Side-chain changes in a minibinder against Erysipelothrix dihydrofolate reductase

The starting design was a helical minibinder of 72 residues, set against strands and loops of dihydrofolate reductase from Erysipelothrix. All structures and binding outcomes described here were computed, and none was measured.

Target: MITCIAAMNQYGTIGRDGVMPWHSSEDLKHFKSYTMGKDLCMGRVTYEGLPQKLRGRNIHVITTDTTYPNSIQDINAFFKTYKNSEKECVVCGGGTIYELLLPICDKLVLSFIKDNDVIGDTYFPSFSINEFRIKEMREFKEYNLVIYERVI

Starting design: MKIKLSEDDIDEIKEKAEGKKNLFDAVHYIGRKIKDGDDWWRLLKIVNELIEKYGDDDEKVIEKLAEVLEKL

The binder's second helix lay along the target's Q10–G12 and F124–I129 segments. Its third helix presented W40 to target Q10 and F112, and W41 and K45 to the strand bearing M137 and E139. Binder D56 paired with target R133, and D58 hydrogen-bonded to target S128 and the I129 backbone. Each trial was compared with the baseline, the best design up to that point.

Trial 1. For N22→T, predicted binding went down. Threonine kept the asparagine's contacts with target F127 and S128 and added a hydrogen bond to the F127 backbone. Elsewhere, binder W41 lost its hydrogen bond to target E139, and binder D38 came close to that like charge, which may have outweighed the local gain.

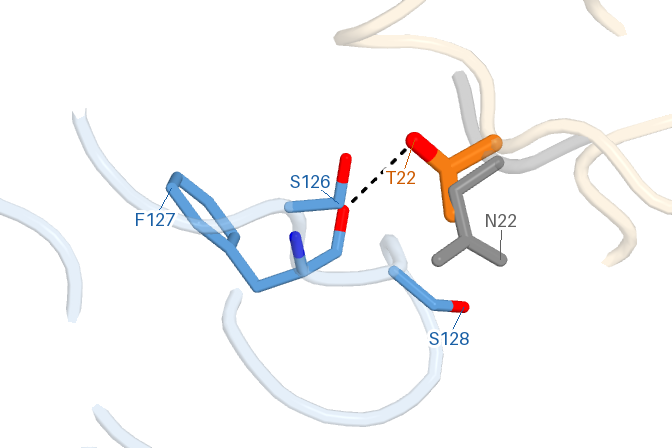
N22→T beside target S126, F127 and S128, with the old side chain in gray, the new one in orange and target residues in blue. The close-ups each come from a single predicted structure, whose polar contacts are dashed; only those that persist from model to model count as bonds in the text.

Trial 2. With I34→L and N48→P, the binder's predicted affinity fell. Loop position 34 lost its backbone hydrogen bond to target Q10, while proline still touched target I134 and M137. Proline may also have strained the third helix, but the two effects were not separated.

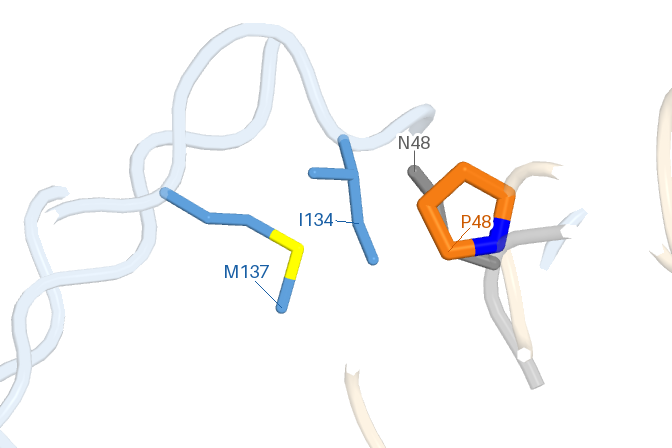
N48→P with target I134 and M137.

Trial 3. The modelled grip of the F24→M, W41→L, D58→Y variant loosened greatly, and no reliable binding position emerged. The changes removed one aromatic ring from target F124 and F127, another from M137 and V146, and the carboxylate at target S128. Any of these losses could have been responsible.

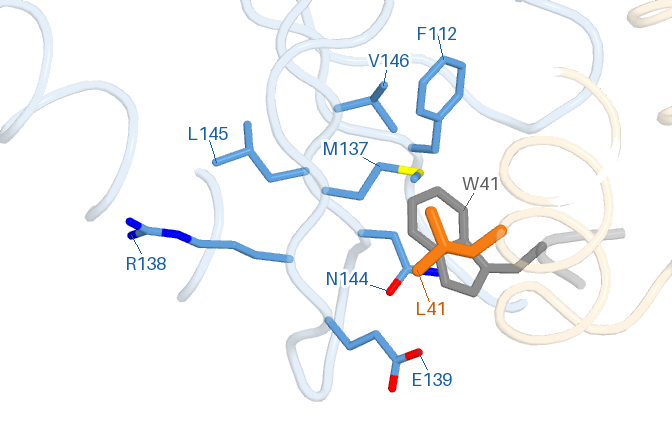
W41→L with target M137, E139, N144 and V146.

Trial 4. The predicted interaction of the L23→Y, D58→Q variant lost strength against the baseline. Both new side chains touched target I129, but glutamine made neither of the aspartate's hydrogen bonds, to target S128 and the I129 backbone. The longer, neutral side chain probably suited this loop less well, although tyrosine may have contributed.

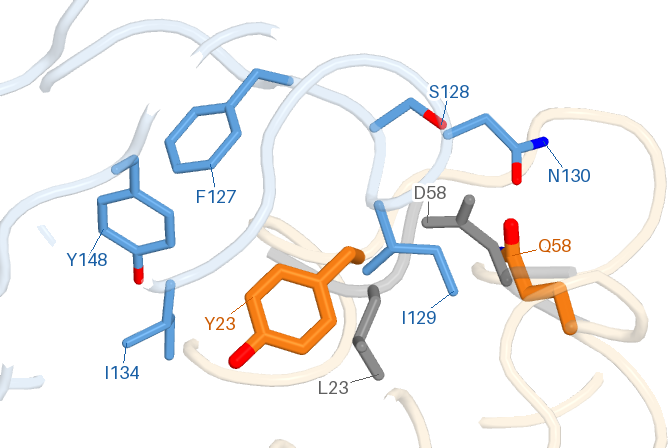
D58→Q and L23→Y with target F127, S128 and I129.

Trial 5. The W41→E, L44→K form performed far worse than the baseline in the prediction and could not be placed with confidence. Both original residues had rested against target M137. The changes put charges on this greasy patch, with the glutamate liable to be repelled by target E139.

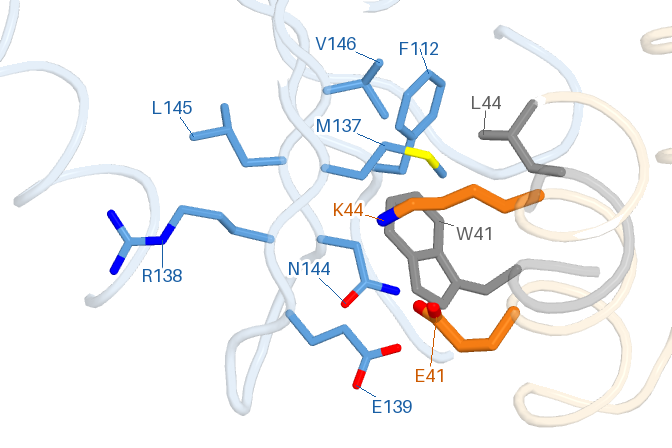
W41→E and L44→K, laid onto the earlier design's pose, with target M137, E139 and V146.

Trial 6. Together, H28→T, D36→F and D57→E left the binder much less potent in the model, with no dependable pose. Binder D36 and D57 had made little or no contact, whereas H28 had hydrogen-bonded to the backbone of target Q10 and G12 and touched Y11 and F112. Threonine may have been too short to fill that site, though it was not tested alone.

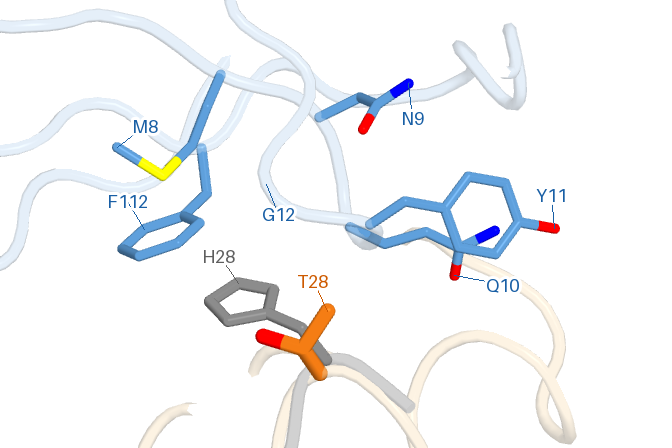
H28→T with target Q10, Y11, G12 and F112.

Trial 7. For K45→Y, predicted binding dropped sharply, and the complex became uncertain. The lysine had lain against target M137 and formed a salt bridge with E139. Tyrosine could not supply that charge, and its rigid ring may have fitted poorly.

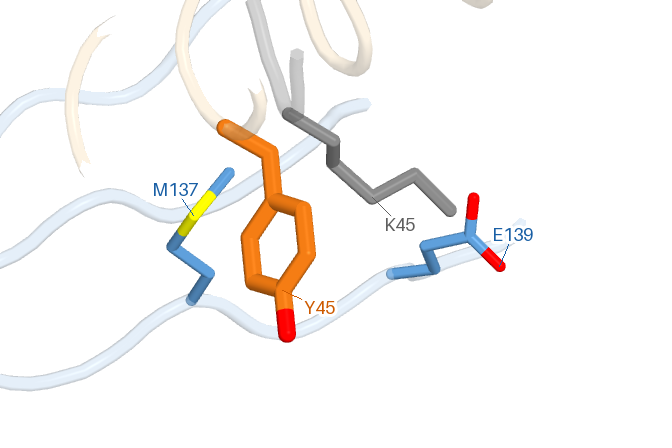
K45→Y with target M137 and E139.

Trial 8. With H28→M, W40→F and N48→D, predicted affinity rose, and all three were carried into a new baseline. Methionine gave up the histidine's hydrogen bonds but stayed against target Y11, G12 and F112. Phenylalanine kept the tryptophan's contacts with target Q10 and F112, while aspartate retained M137 and lost I134. Binder F24 now reached target F112 too, suggesting a better-fitting nonpolar cluster, though no single change could be credited.

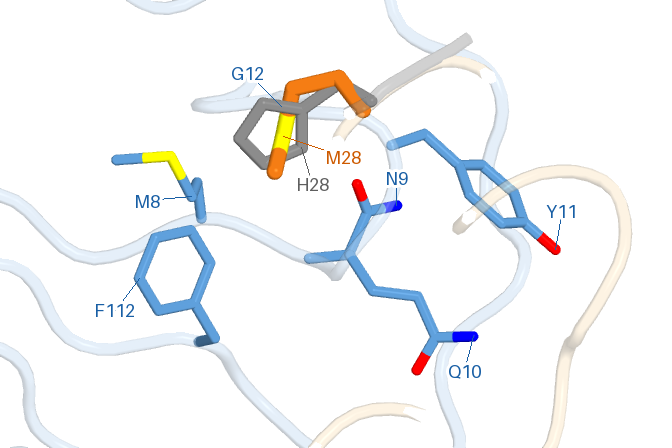
H28→M with target Q10, Y11, G12 and F112.

Trial 9. The modelled grip of the D58→Y variant loosened markedly, leaving no trustworthy pose. This change alone removed the carboxylate that bonded to target S128 and the I129 backbone. Taken with the glutamine variant, it suggested that this loop needed a short hydrogen-bond acceptor.

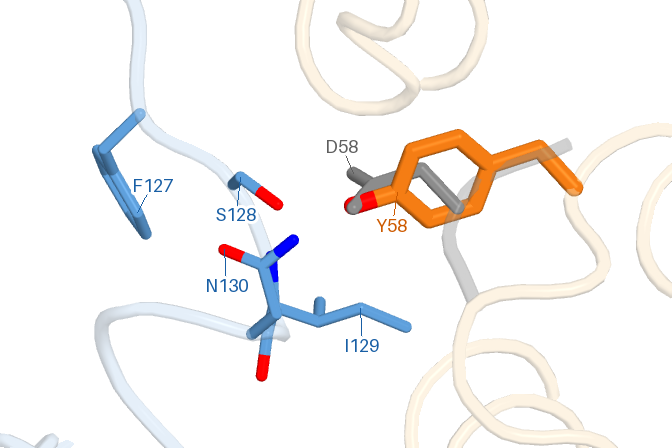
D58→Y, laid onto the earlier design's pose, with target S128 and I129.

Trial 10. The predicted interaction of the F40→Q variant was far weaker than the baseline's, and its placement was unresolved. Phenylalanine, like tryptophan before it, had covered target Q10 and F112. A polar amide was probably a poor partner for the F112 ring.

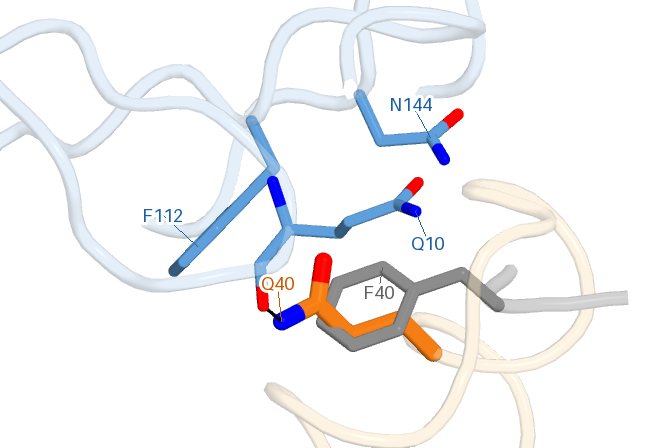
F40→Q with target Q10 and F112.

Trial 11. The D38→E, F40→I form was predicted to perform far worse than the baseline. Glutamate preserved the aspartate's salt bridge to target K114 and no longer crowded E139. Isoleucine touched target Q10 but lost F112, and binder M28 slipped off target G12. Although two changes were present, this again pointed to an aromatic ring at position 40.

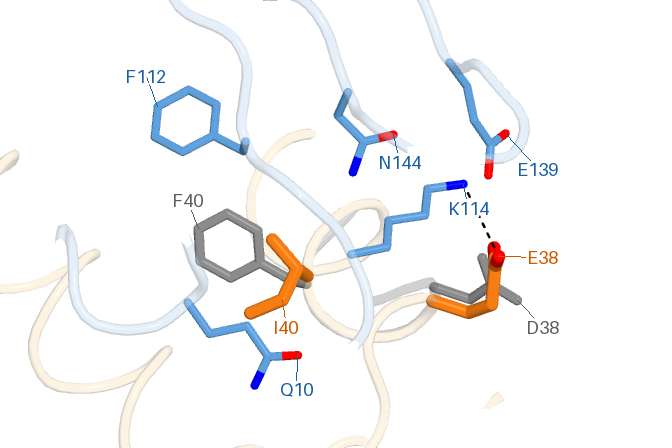
F40→I and D38→E with target Q10, F112, K114 and E139.

Trial 12. D56→L made the binder more potent in the model and was carried forward. In the baseline, the aspartate had merely touched target N130, its original salt bridge to R133 being absent. Leucine instead settled against target I129 and V151, plausibly gaining by covering nonpolar surface.

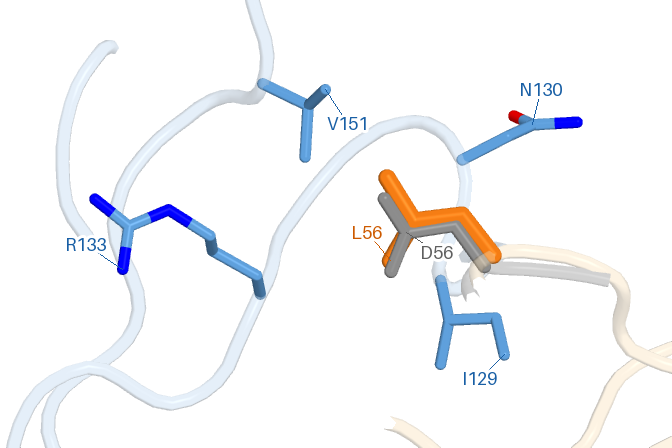
D56→L with target I129, N130, R133 and V151.

Trial 13. For G37→L with L44→I, predicted binding was far down, and no convincing complex formed. The glycine backbone had hydrogen-bonded to target N144, while L44 had only grazed target M137, N144 and V146. Leucine may have been too bulky at 37, or the β-branched isoleucine may have unsettled the helix.

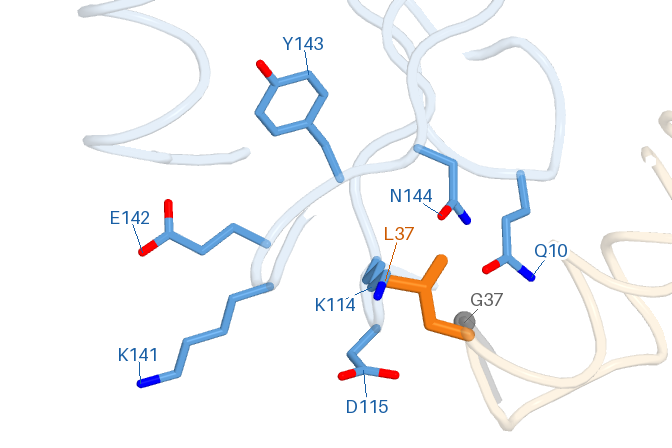
G37→L, laid onto the earlier design's pose, with target Q10, K114 and N144.

Trial 14. With R32→I, predicted affinity fell. Both side chains lay against target Y11, and backbone hydrogen bonding to target Q10 shifted from binder I34 to G31 and K35. The contacts did not clearly explain the loss, though arginine's long, charged side chain may have suited the tyrosine ring better.

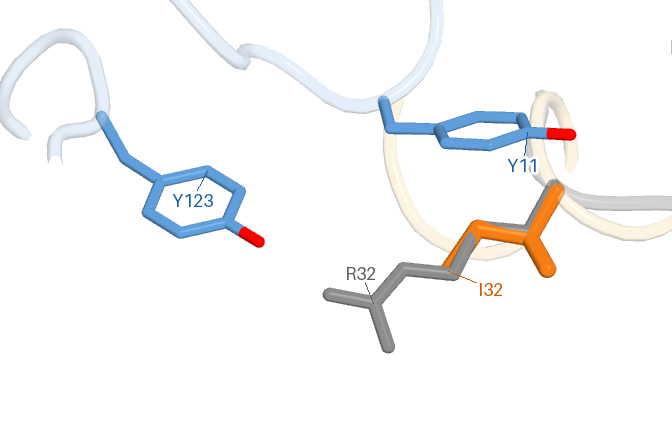
R32→I with target Y11 and Y123.

Trial 15. The modelled grip of the R32→M, K35→P, L44→K variant loosened severely, and its position on the target was uncertain. Arginine was removed from target Y11, proline constrained a loop that had only brushed the target, and lysine brought charge near target M137 and V146. Their shares could not be distinguished.

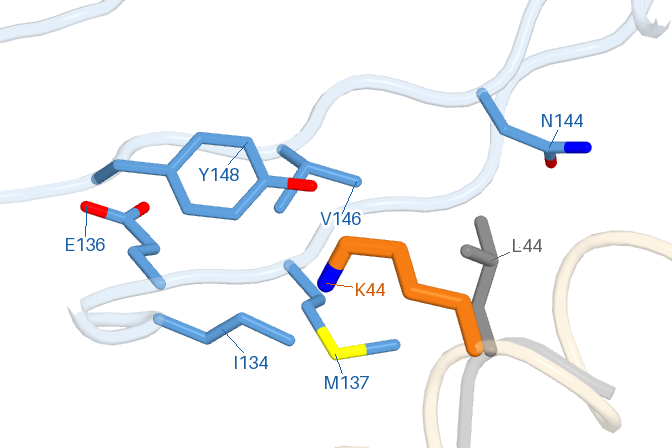
L44→K, laid onto the earlier design's pose, with target I134, M137 and V146.

Trial 16. The predicted interaction of the K35→L, V61→L variant lost much strength against the baseline. Lysine 35 had skimmed target Q10 and D115, whereas leucine met the acidic D117. Position 61 still touched target I129, but binder L23, F24 and M28 lost target I129, M8 and G12, respectively. The larger residue at 61 may have displaced the second helix, although neither change was isolated.

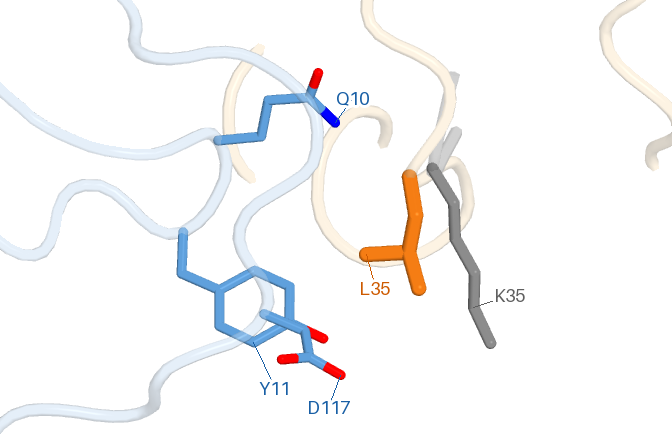
K35→L with target Q10, Y11 and D117.

Trial 17. The G37→P, L72→Q form performed better than the baseline in the prediction, and both changes were kept. Position 37 traded its backbone hydrogen bond to target N144 for contact with K114, and binder D38 lost its salt bridge to that lysine. Position 72 had no steady contact before or after. The contacts alone did not account for the gain; a compact proline may have stiffened the start of the third helix.

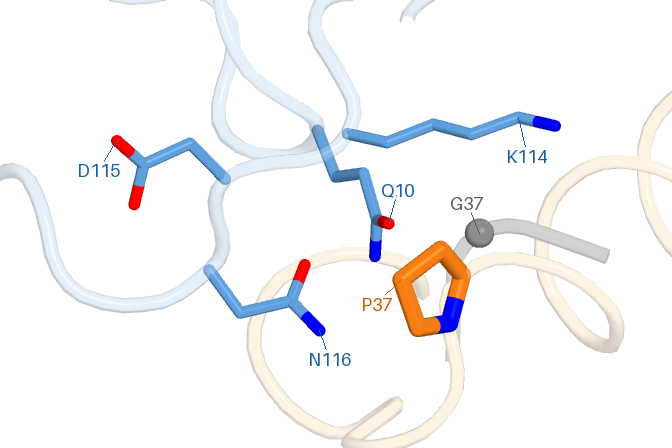
G37→P with target Q10, K114, D115 and N116.

Trial 18. Together, R32→L, K35→R and D58→Y rendered the binder far less potent in the model, without a credible pose. Binder K35 had made no lasting contact, but R32 had rested on target Y11. D58→Y, which removed the bonds to target S128 and I129, had been very damaging alone and could have sufficed here.

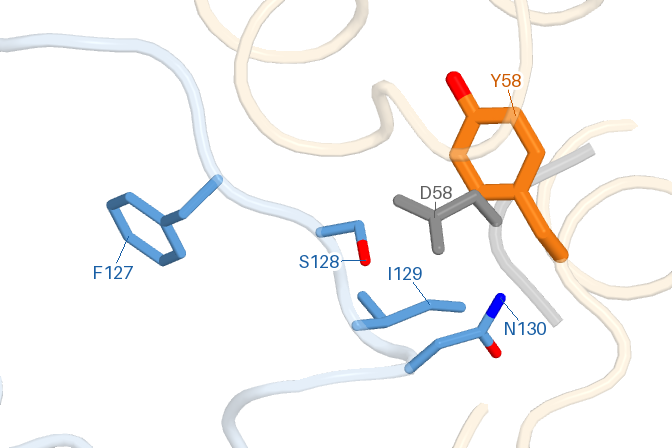
D58→Y with target F127, S128, I129 and N130.

Trial 19. For N22→T, L23→V and K35→D, predicted binding was essentially flat, and the baseline was retained. Threonine kept the asparagine's hydrogen bond to target S126 and its contacts with F127 and S128. Valine still reached target I129, and aspartate only grazed target Q10 and N116. The preserved contacts fitted the outcome, although N22→T alone had lowered predicted binding in the starting design.

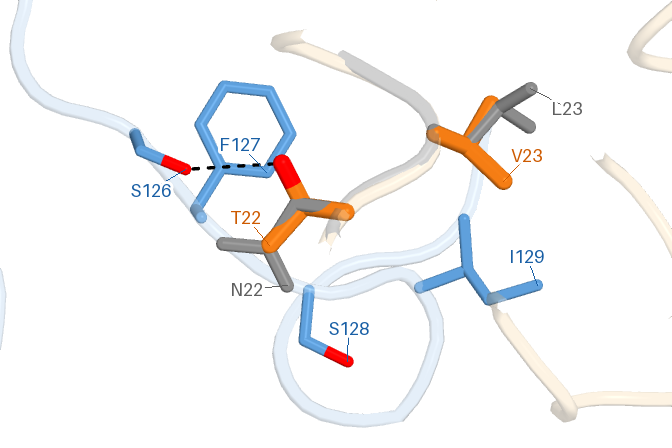
N22→T and L23→V with target S126, F127, S128 and I129.

The best design came from trial 17 and carried H28→M, P at 37 in place of G, W40→F, N48→D, D56→L and L72→Q. Its interface was modelled with confidence, and its predicted binding was far better than that of the starting design.

Final design: MKIKLSEDDIDEIKEKAEGKKNLFDAVMYIGRKIKDPDDFWRLLKIVDELIEKYGLDDEKVIEKLAEVLEKQ

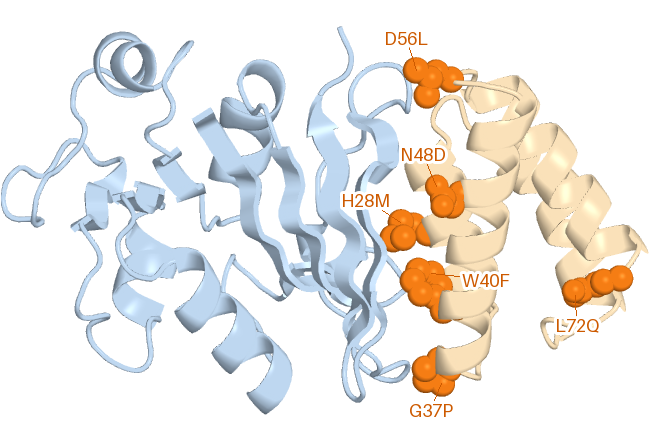
The whole final complex, with the target in pale blue, the binder in pale orange and side chains that differ from the start as orange spheres.

Against this target, the predictions favored nonpolar cover of two patches. Around target F112, this came from an aromatic ring at binder position 40, together with F24 and M28. Around target I129 and V151, it came from leucine at 56, alongside L23, I51 and V61. They also favored a short carboxylate at 58 for target S128 and the I129 backbone, arginine at 32 against target Y11, and lysine over tyrosine at 45, near target E139. With less certainty, since these positions were changed only in combination, they favored W41 across target M137 and proline at 37 beside target K114.

The predictions argued against longer or bulkier residues at 58, non-aromatic ones at 40 and, more tentatively, charges at 41 and 44, a short side chain at 28, proline at 48 and added bulk at 61. Extra hydrogen bonds and salt bridges did not reliably raise predicted binding, and several were lost on the way to the best design.